Substitutions in a minibinder against a winged helix-turn-helix regulator

The target is a winged helix-turn-helix transcriptional regulator from Actinomycetes, or possibly one domain of it.

Target sequence: MPGSGRRSLLRELSRGELTFGGLKAALPELSDKVLAERLAALVDRGIADRIAHRGYPNRVTYSLTEAGNTLRPLLIELYRTGTRLQELQRGL

Starting binder: MKLTKKEKKIIKIIAKRVSKALLKVPGLKISEEEKKILKKIASEEISDEEIEEQLKFMALFKTVLIEVREAGNIKSPAIKLFIKAVLER

Modelled complex:
Amino acid sequence: MPGSGRRSLLRELSRGELTFGGLKAALPELSDKVLAERLAALVDRGIADRIAHRGYPNRVTYSLTEAGNTLRPLLIELYRTGTRLQELQRGL
Amino acid sequence: MKLTKKEKKIIKIIAKRVSKALLKVPGLKISEEEKKILKKIASEEISDEEIEEQLKFMALFKTVLIEVREAGNIKSPAIKLFIKAVLER
């Protein structure tokens, strides 16, 4: 179903821990600036974790928090709510 | 954005469900001001005019709904309307 080049950060991070470069590769339509801004917003809200791995070289990865994993069902419920309202409008 | 009476009713229903769900997400960082607003929306203690204003200014809604929009599979006009009301105002 390749109908869109768009993908959400929540969806990509649900598949596992990713670097910025990994996220960039998964979301190629986003500029670096936009990806960084969206990722920072998720981290600031506690939806994603930014994890610094000490080593040579140092590496930063991102993963979903408990909040992030809880939000995915919310997005599904939001979709179902919209569908139900549309059906009620047609029945009226 | 000009919204009909019916569209405002749909937005309020969606906003109520989203607000109730967000208040229950463990570890989600919500300011005290945002919590008060979410509680007002969830308990239907908010007018149609007031909710439209709050959707325009609440960054938490924007952060969450950007992810919904970017999923790319939204066919529901009601969800598209809600997303537009939050992200384009």

All structures and outcomes here are computed predictions, and none has been tested experimentally.

The first candidate carries the binder substitution p.Glu34Asp and is predicted to impair binding. Glu34, in helix 2, forms a salt bridge with target Arg45, whereas Asp34 makes no lasting contact. Backbone hydrogen bonds between binder Lys29 and target Arg45, and between binder Glu67 and target Leu9, also disappear. Aspartate keeps the charge but is one methylene shorter, so it probably cannot reach the arginine. The starting binder remains the best design so far.

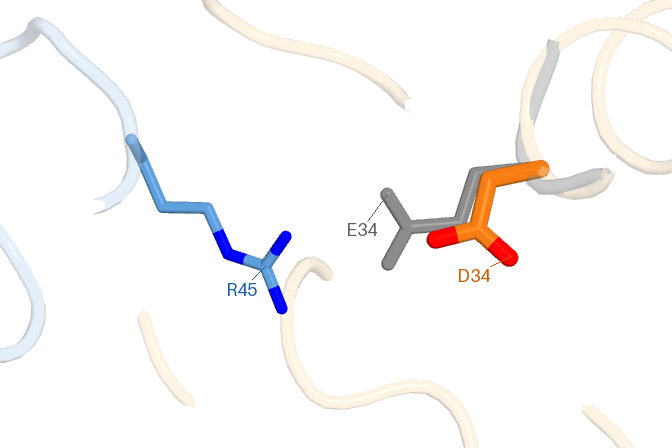
Binder p.Glu34Asp beside target Arg45, with the old side chain in gray, the new one in orange and the target in blue. These views use one predicted model apiece and draw its polar contacts as dashes; the discussion ignores those that don't recur across predictions.

Combining p.Leu28Ile, p.Lys29Arg, p.Leu60Phe and p.Glu70Arg is predicted to be strongly deleterious. Originally, the binder's loop residues Leu28 and Lys29 lie along target Arg45, Gly46 and Ile47. In helix 3, Leu60 rests on target Arg45, and Glu70 on target Arg7 and Arg38. The variant cannot be placed reliably, so its contacts are unknown. An arginine at position 70 could be repelled by the target's arginines, but its effect cannot be separated from the others.

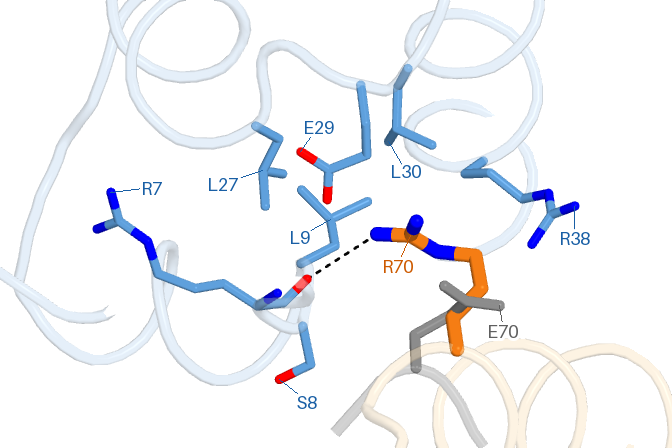
Binder p.Glu70Arg, with target residues including Arg7, Ser8 and Arg38.

On its own, p.Ile66Tyr is predicted to be neutral. Both side chains lie against target Arg38 from helix 3, so the position seems to accept an aromatic ring without profiting from it. Binder Thr63 loses touch with target Ala41, and binder Glu67 loses its hydrogen bond to target Leu9, at no evident net cost. The substitution is not kept.

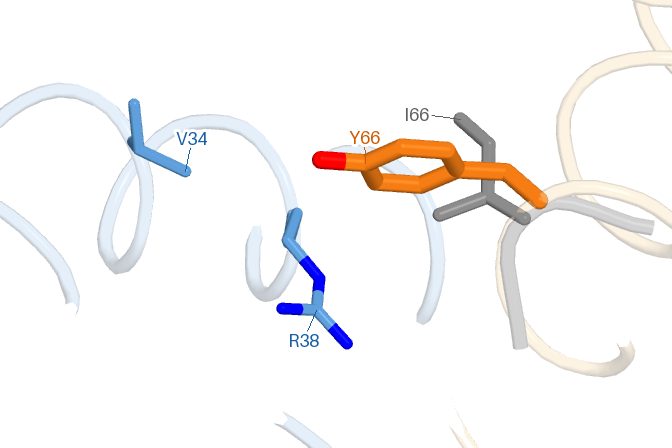
Binder p.Ile66Tyr beside target Val34 and Arg38.

The candidate with p.Lys9Glu, p.Ile13Glu, p.Ala85Leu and p.Leu87Glu is inferior by the score. Of these positions, only 13 in helix 1 holds a steady contact, meeting target Leu85 as either isoleucine or glutamate. Elsewhere, binder Glu67 loses its salt bridge to target Arg38, and binder Pro26 leaves target Glu66. A carboxylate is a poor partner for leucine, which may contribute, though the other substitutions could also disturb the binder's own helices.

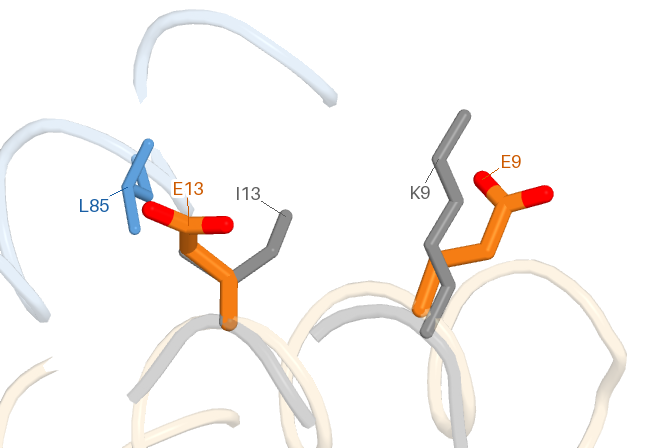
Binder p.Ile13Glu and p.Lys9Glu, shown with target Leu85.

Next, p.Glu67Leu is predicted to diminish binding. From helix 3, Glu67 hydrogen bonds to the backbone of target Leu9 and Leu10, nestles against those leucines and Leu42, and forms a salt bridge with target Arg38. Leu67 retains only the contact with target Leu42. Binder Glu70 picks up a salt bridge to that arginine, apparently without making up the loss. Although leucines surround this site, it seems to want a carboxylate that can satisfy both backbone amides and a positive charge.

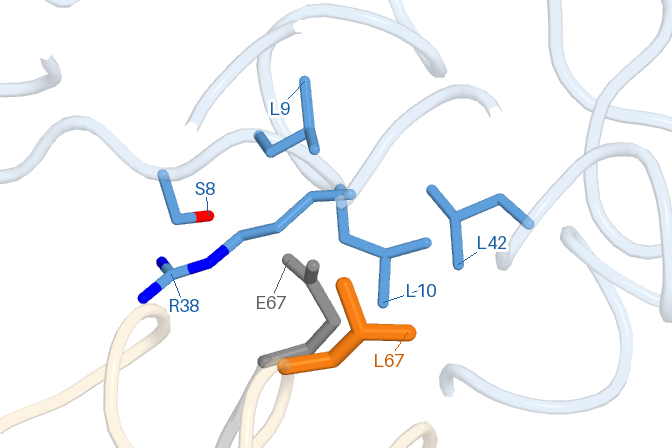
Binder p.Glu67Leu among target Ser8, Leu9, Leu10, Arg38 and Leu42.

Together, p.Val18Glu, p.Val25Ala, p.Leu60Met and p.Leu65Ile are predicted to impair binding severely. In the starting binder, Val18 contacts target Leu78, Leu65 grazes the same residue, Val25 meets target Ala67 and Thr70, and Leu60 meets target Arg45. No dependable arrangement emerges for the variant. Placing a charge against target Leu78 is a plausible liability, as is trimming the valine in the binder's loop, but neither is tested alone.

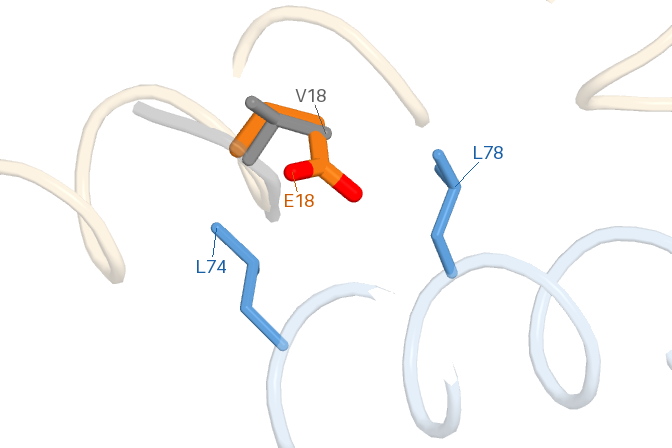
Binder p.Val18Glu near target Leu74 and Leu78, with the variant overlaid on the earlier design's pose.

The set p.Ile13Val, p.Glu34Lys, p.Leu60Gln and p.Glu67Phe is far inferior by the score. Val13 still reaches target Leu85, but Lys34 and Gln60 give up their predecessors' contacts with target Arg45, and binder Lys29 loses its hydrogen bonds there. The binder shifts, leaving Phe67 against target Leu71, away from the glutamate's former partners. Disrupting the polar contacts at target Arg38 and Arg45 together probably removes much of what sets the binder's position.

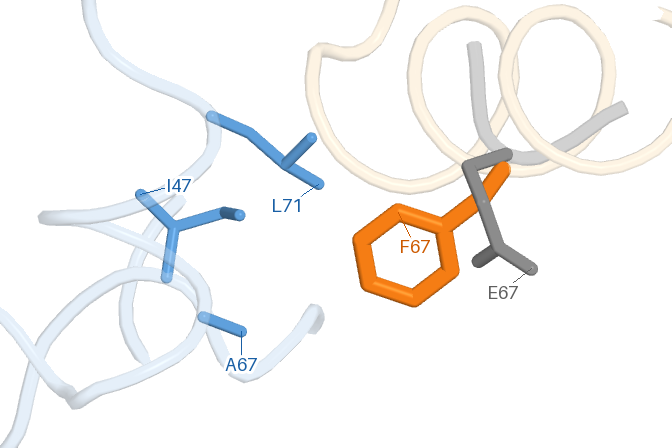
Binder p.Glu67Phe with target Ile47, Ala67 and Leu71, with the old binder overlaid on the new pose.

A candidate bearing p.Lys6Ala, p.Ile10Asn, p.Arg17Tyr and p.Leu28Tyr is predicted to diminish binding greatly. In helix 1, Ala6 drops the lysine's contact with target Gln89, while position 10 stays marginal. Tyr17 still meets target Thr81 but cannot reproduce the arginine's salt bridge to target Glu77. Tyr28 keeps target Ile47 and adds Arg45, which binder Leu60 no longer touches. The missing charge pair and crowding near target Arg45 are both possible causes.

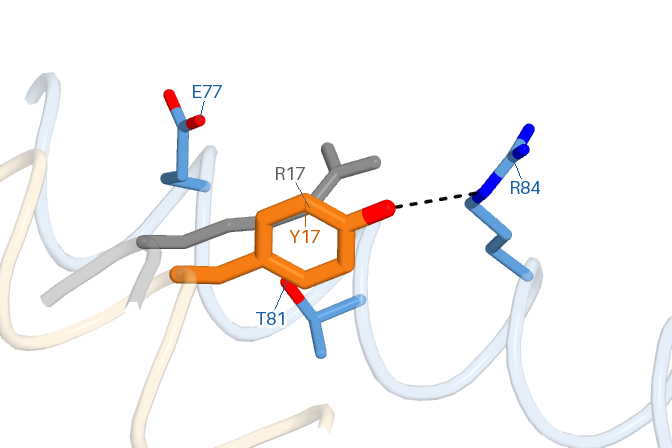
Binder p.Arg17Tyr facing target Glu77, Thr81 and Arg84.

With p.Ala21Leu, predicted binding is essentially unchanged. Ala21 in helix 1 touches target Leu74, and the longer leucine also reaches target Glu77. Binder Glu67 gains a hydrogen bond to target Ser8, while binder Ser76 leaves target Gly82. There appears to be room at position 21, but filling it brings no clear benefit, and the starting binder is still the best design so far.

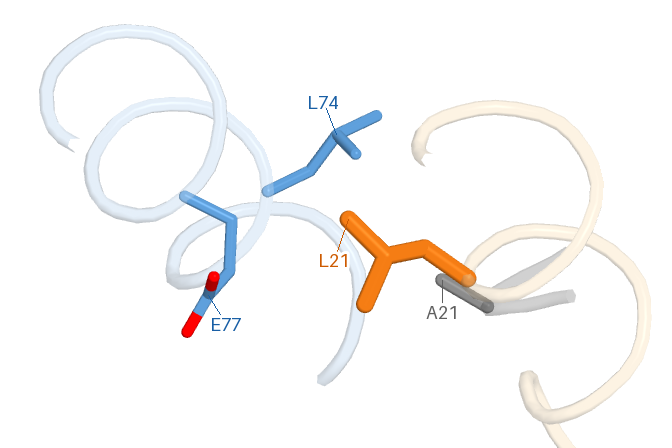
Binder p.Ala21Leu beside target Leu74 and Glu77.

Introducing p.Glu34Asp, p.Glu67Lys, p.Glu70Asp and p.Ile74Leu is predicted to be highly deleterious. The original glutamates face target Arg45, Arg38 and Arg7, while binder Ile74 only brushes target Tyr79. The new complex is too uncertain to yield contacts. Asp34 is already unfavorable alone, and Lys67 would put a positive charge near target Arg38, which likely compounds the damage.

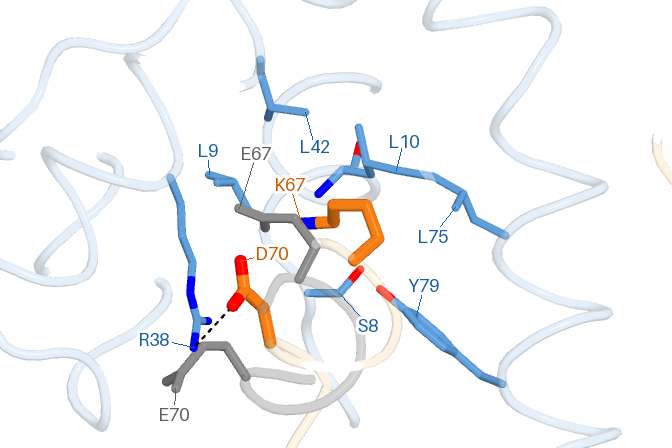
Binder p.Glu67Lys and p.Glu70Asp, with target residues including Leu9, Leu10, Arg38 and Leu42.

The single substitution p.Glu34Lys is predicted to impair binding sharply. It replaces the salt bridge partner of target Arg45 with a like charge, and the binder no longer finds a convincing placement. Read alongside the milder loss with aspartate, this suggests that position 34 needs both a negative charge and enough length to deliver it.

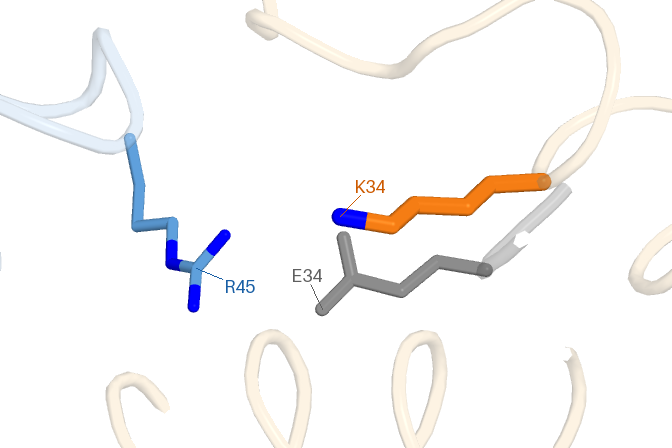
Binder p.Glu34Lys beside target Arg45.

The substitution p.Gln54Val is predicted to improve binding. Neither residue at this helix 3 position has a persistent target contact, so direct contacts do not explain the gain. Elsewhere, binder Arg17 and Ala21 settle against target Glu77, and the backbone of binder Leu60 hydrogen bonds to target Arg45. Binder Val18 leaves target Leu78, and binder Val25 leaves target Ala67 and Thr70. A change in the binder's internal packing may be responsible. This candidate becomes the best design so far.

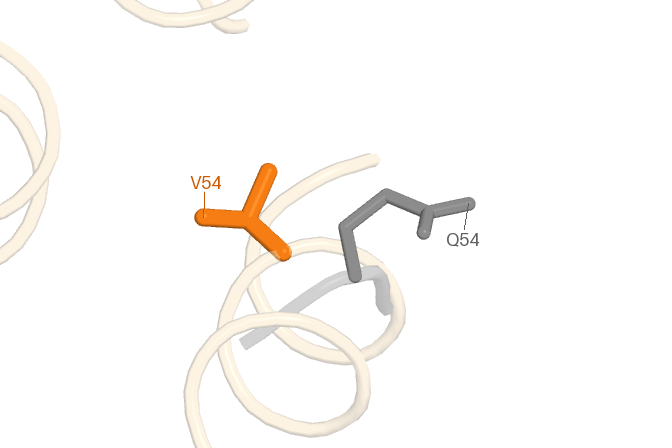
Binder p.Gln54Val, with no target residue near enough to be drawn.

Added to the Val54 design, p.Leu22Ile is predicted to be neutral. Leu22 in helix 1 skims target Leu74, and isoleucine makes fuller contact with it. Exchanging one hydrophobic isomer for another apparently matters little here, and the substitution is not carried forward.

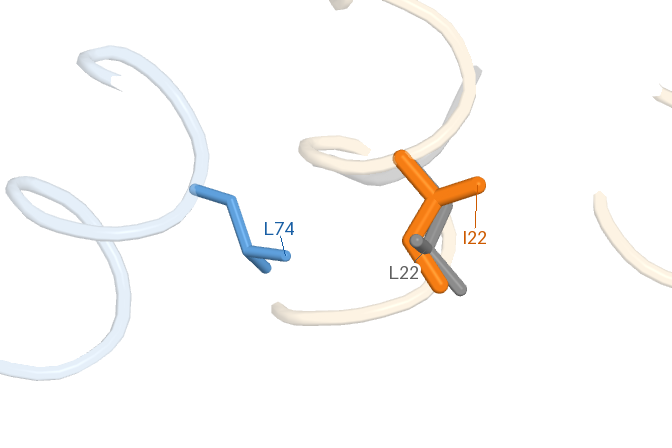
Binder p.Leu22Ile beside target Leu74.

On the same background, p.Ile14Val, p.Pro26Arg, p.Glu67Ala and p.Gly72Asn are jointly predicted to be deleterious. Val14 has a looser hold than isoleucine on target Thr81 and Leu85, as does Arg26 compared with proline on target Thr70. Ala67 still touches target Leu10 but loses the hydrogen bond to target Leu9 and the salt bridge to target Arg38. Closer contact between Asn72 and target Leu75 does not appear to compensate. The result fits the other replacements of Glu67, although the blame may be shared.

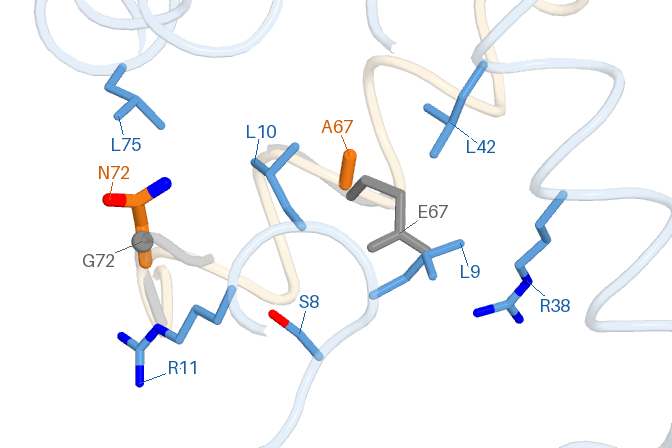
Binder p.Glu67Ala and p.Gly72Asn, with target residues including Leu9, Leu10, Arg38 and Leu75.

Also on that background, p.Ala21Glu, p.Ala71Leu, p.Ser76Leu and p.Ala78Pro are jointly predicted to boost binding. Ala71 in helix 3 touches target Leu10 and makes a backbone hydrogen bond to target Arg11, whereas Leu71 lacks that bond but fits against target Leu10, Arg11 and Leu75. In the following loop, Ser76 hardly reaches target Gly82, while Leu76 covers both it and target Tyr79. Pro78 keeps the alanine's contact with target Leu85 and adds Gln86, from near the start of helix 4, where proline is usually tolerated.

Glu21 retains contact with target Leu74 and Glu77 but brings two negative charges close together, so it may simply be tolerated. Broader hydrophobic coverage is a reasonable explanation for the gain, though no single substitution can take the credit. All four join Val54 in the best design so far.

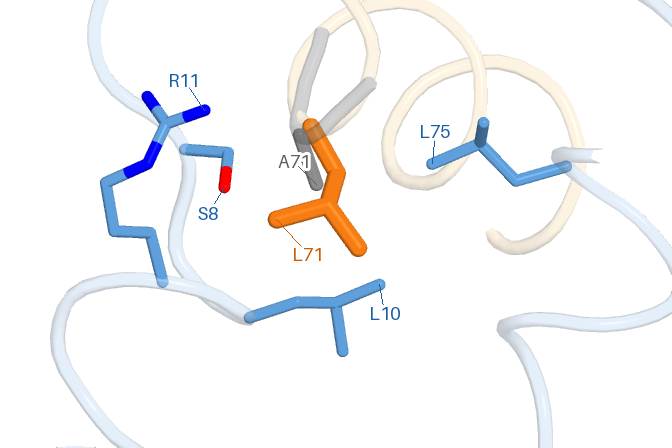
Binder p.Ala71Leu among target Ser8, Leu10, Arg11 and Leu75.

Applied to this design, p.Ile14Phe is predicted to diminish binding. Ile14 in helix 1 contacts target Leu85, and the phenyl ring extends to target Leu78, Thr81 and Gly82 as well. Binder Ile74 and Ile79 also gain contacts, but binder Ile10, Val64 and Val68 part from target Gln89, Ile47 and Leu71, respectively. The ring may act as a wedge, touching more of the target locally while spoiling the fit elsewhere. Ile14 stays.

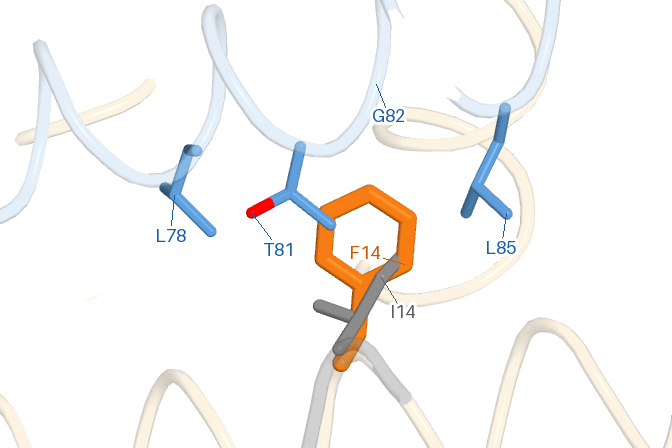
Binder p.Ile14Phe facing target Leu78, Thr81, Gly82 and Leu85.

The best design overall carries p.Ala21Glu, p.Gln54Val, p.Ala71Leu, p.Ser76Leu and p.Ala78Pro. It is far superior to the starting binder by the score, and its interface is predicted with confidence.

Final binder: MKLTKKEKKIIKIIAKRVSKELLKVPGLKISEEEKKILKKIASEEISDEEIEEVLKFMALFKTVLIEVRELGNIKLPPIKLFIKAVLER

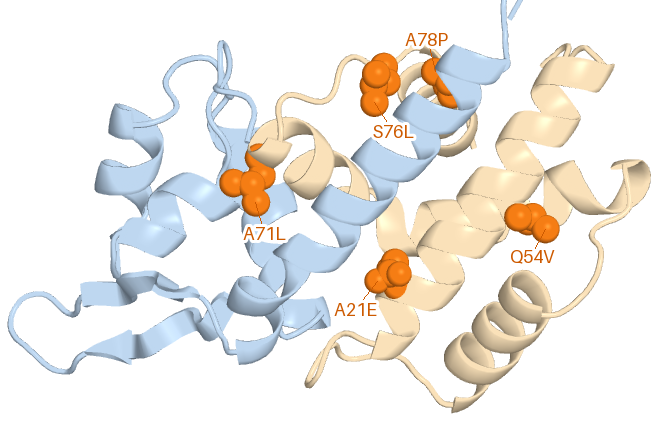
The final complex, with the target in pale blue, the binder in pale orange and side chains that differ from the start as orange spheres.

For this target, the predictions favor a binder with two glutamate anchors. Glu34 reaches target Arg45, which the backbone of binder Lys29 also holds, and Glu67 links target Arg38 with the backbone at target Leu9. Binder Arg17 supplies a complementary charge for target Glu77, although the evidence for it comes only from a combined change.

Around these anchors, the predictions favor moderately sized hydrophobic side chains on the binder: Ile13, Ile14 and Pro78 against target Leu85, Leu28 against target Ile47, and Val68, Leu71, Leu76 and Ile79 along the target helix from Leu71 to Gly82. Valine is also favored at binder position 54, despite making no steady target contact. Extra bulk alone at 21 or 66 offers no predicted gain. The changes to avoid are shortening Glu34 or reversing its charge, removing the carboxylate at 67, and putting a ring as large as phenylalanine at 14.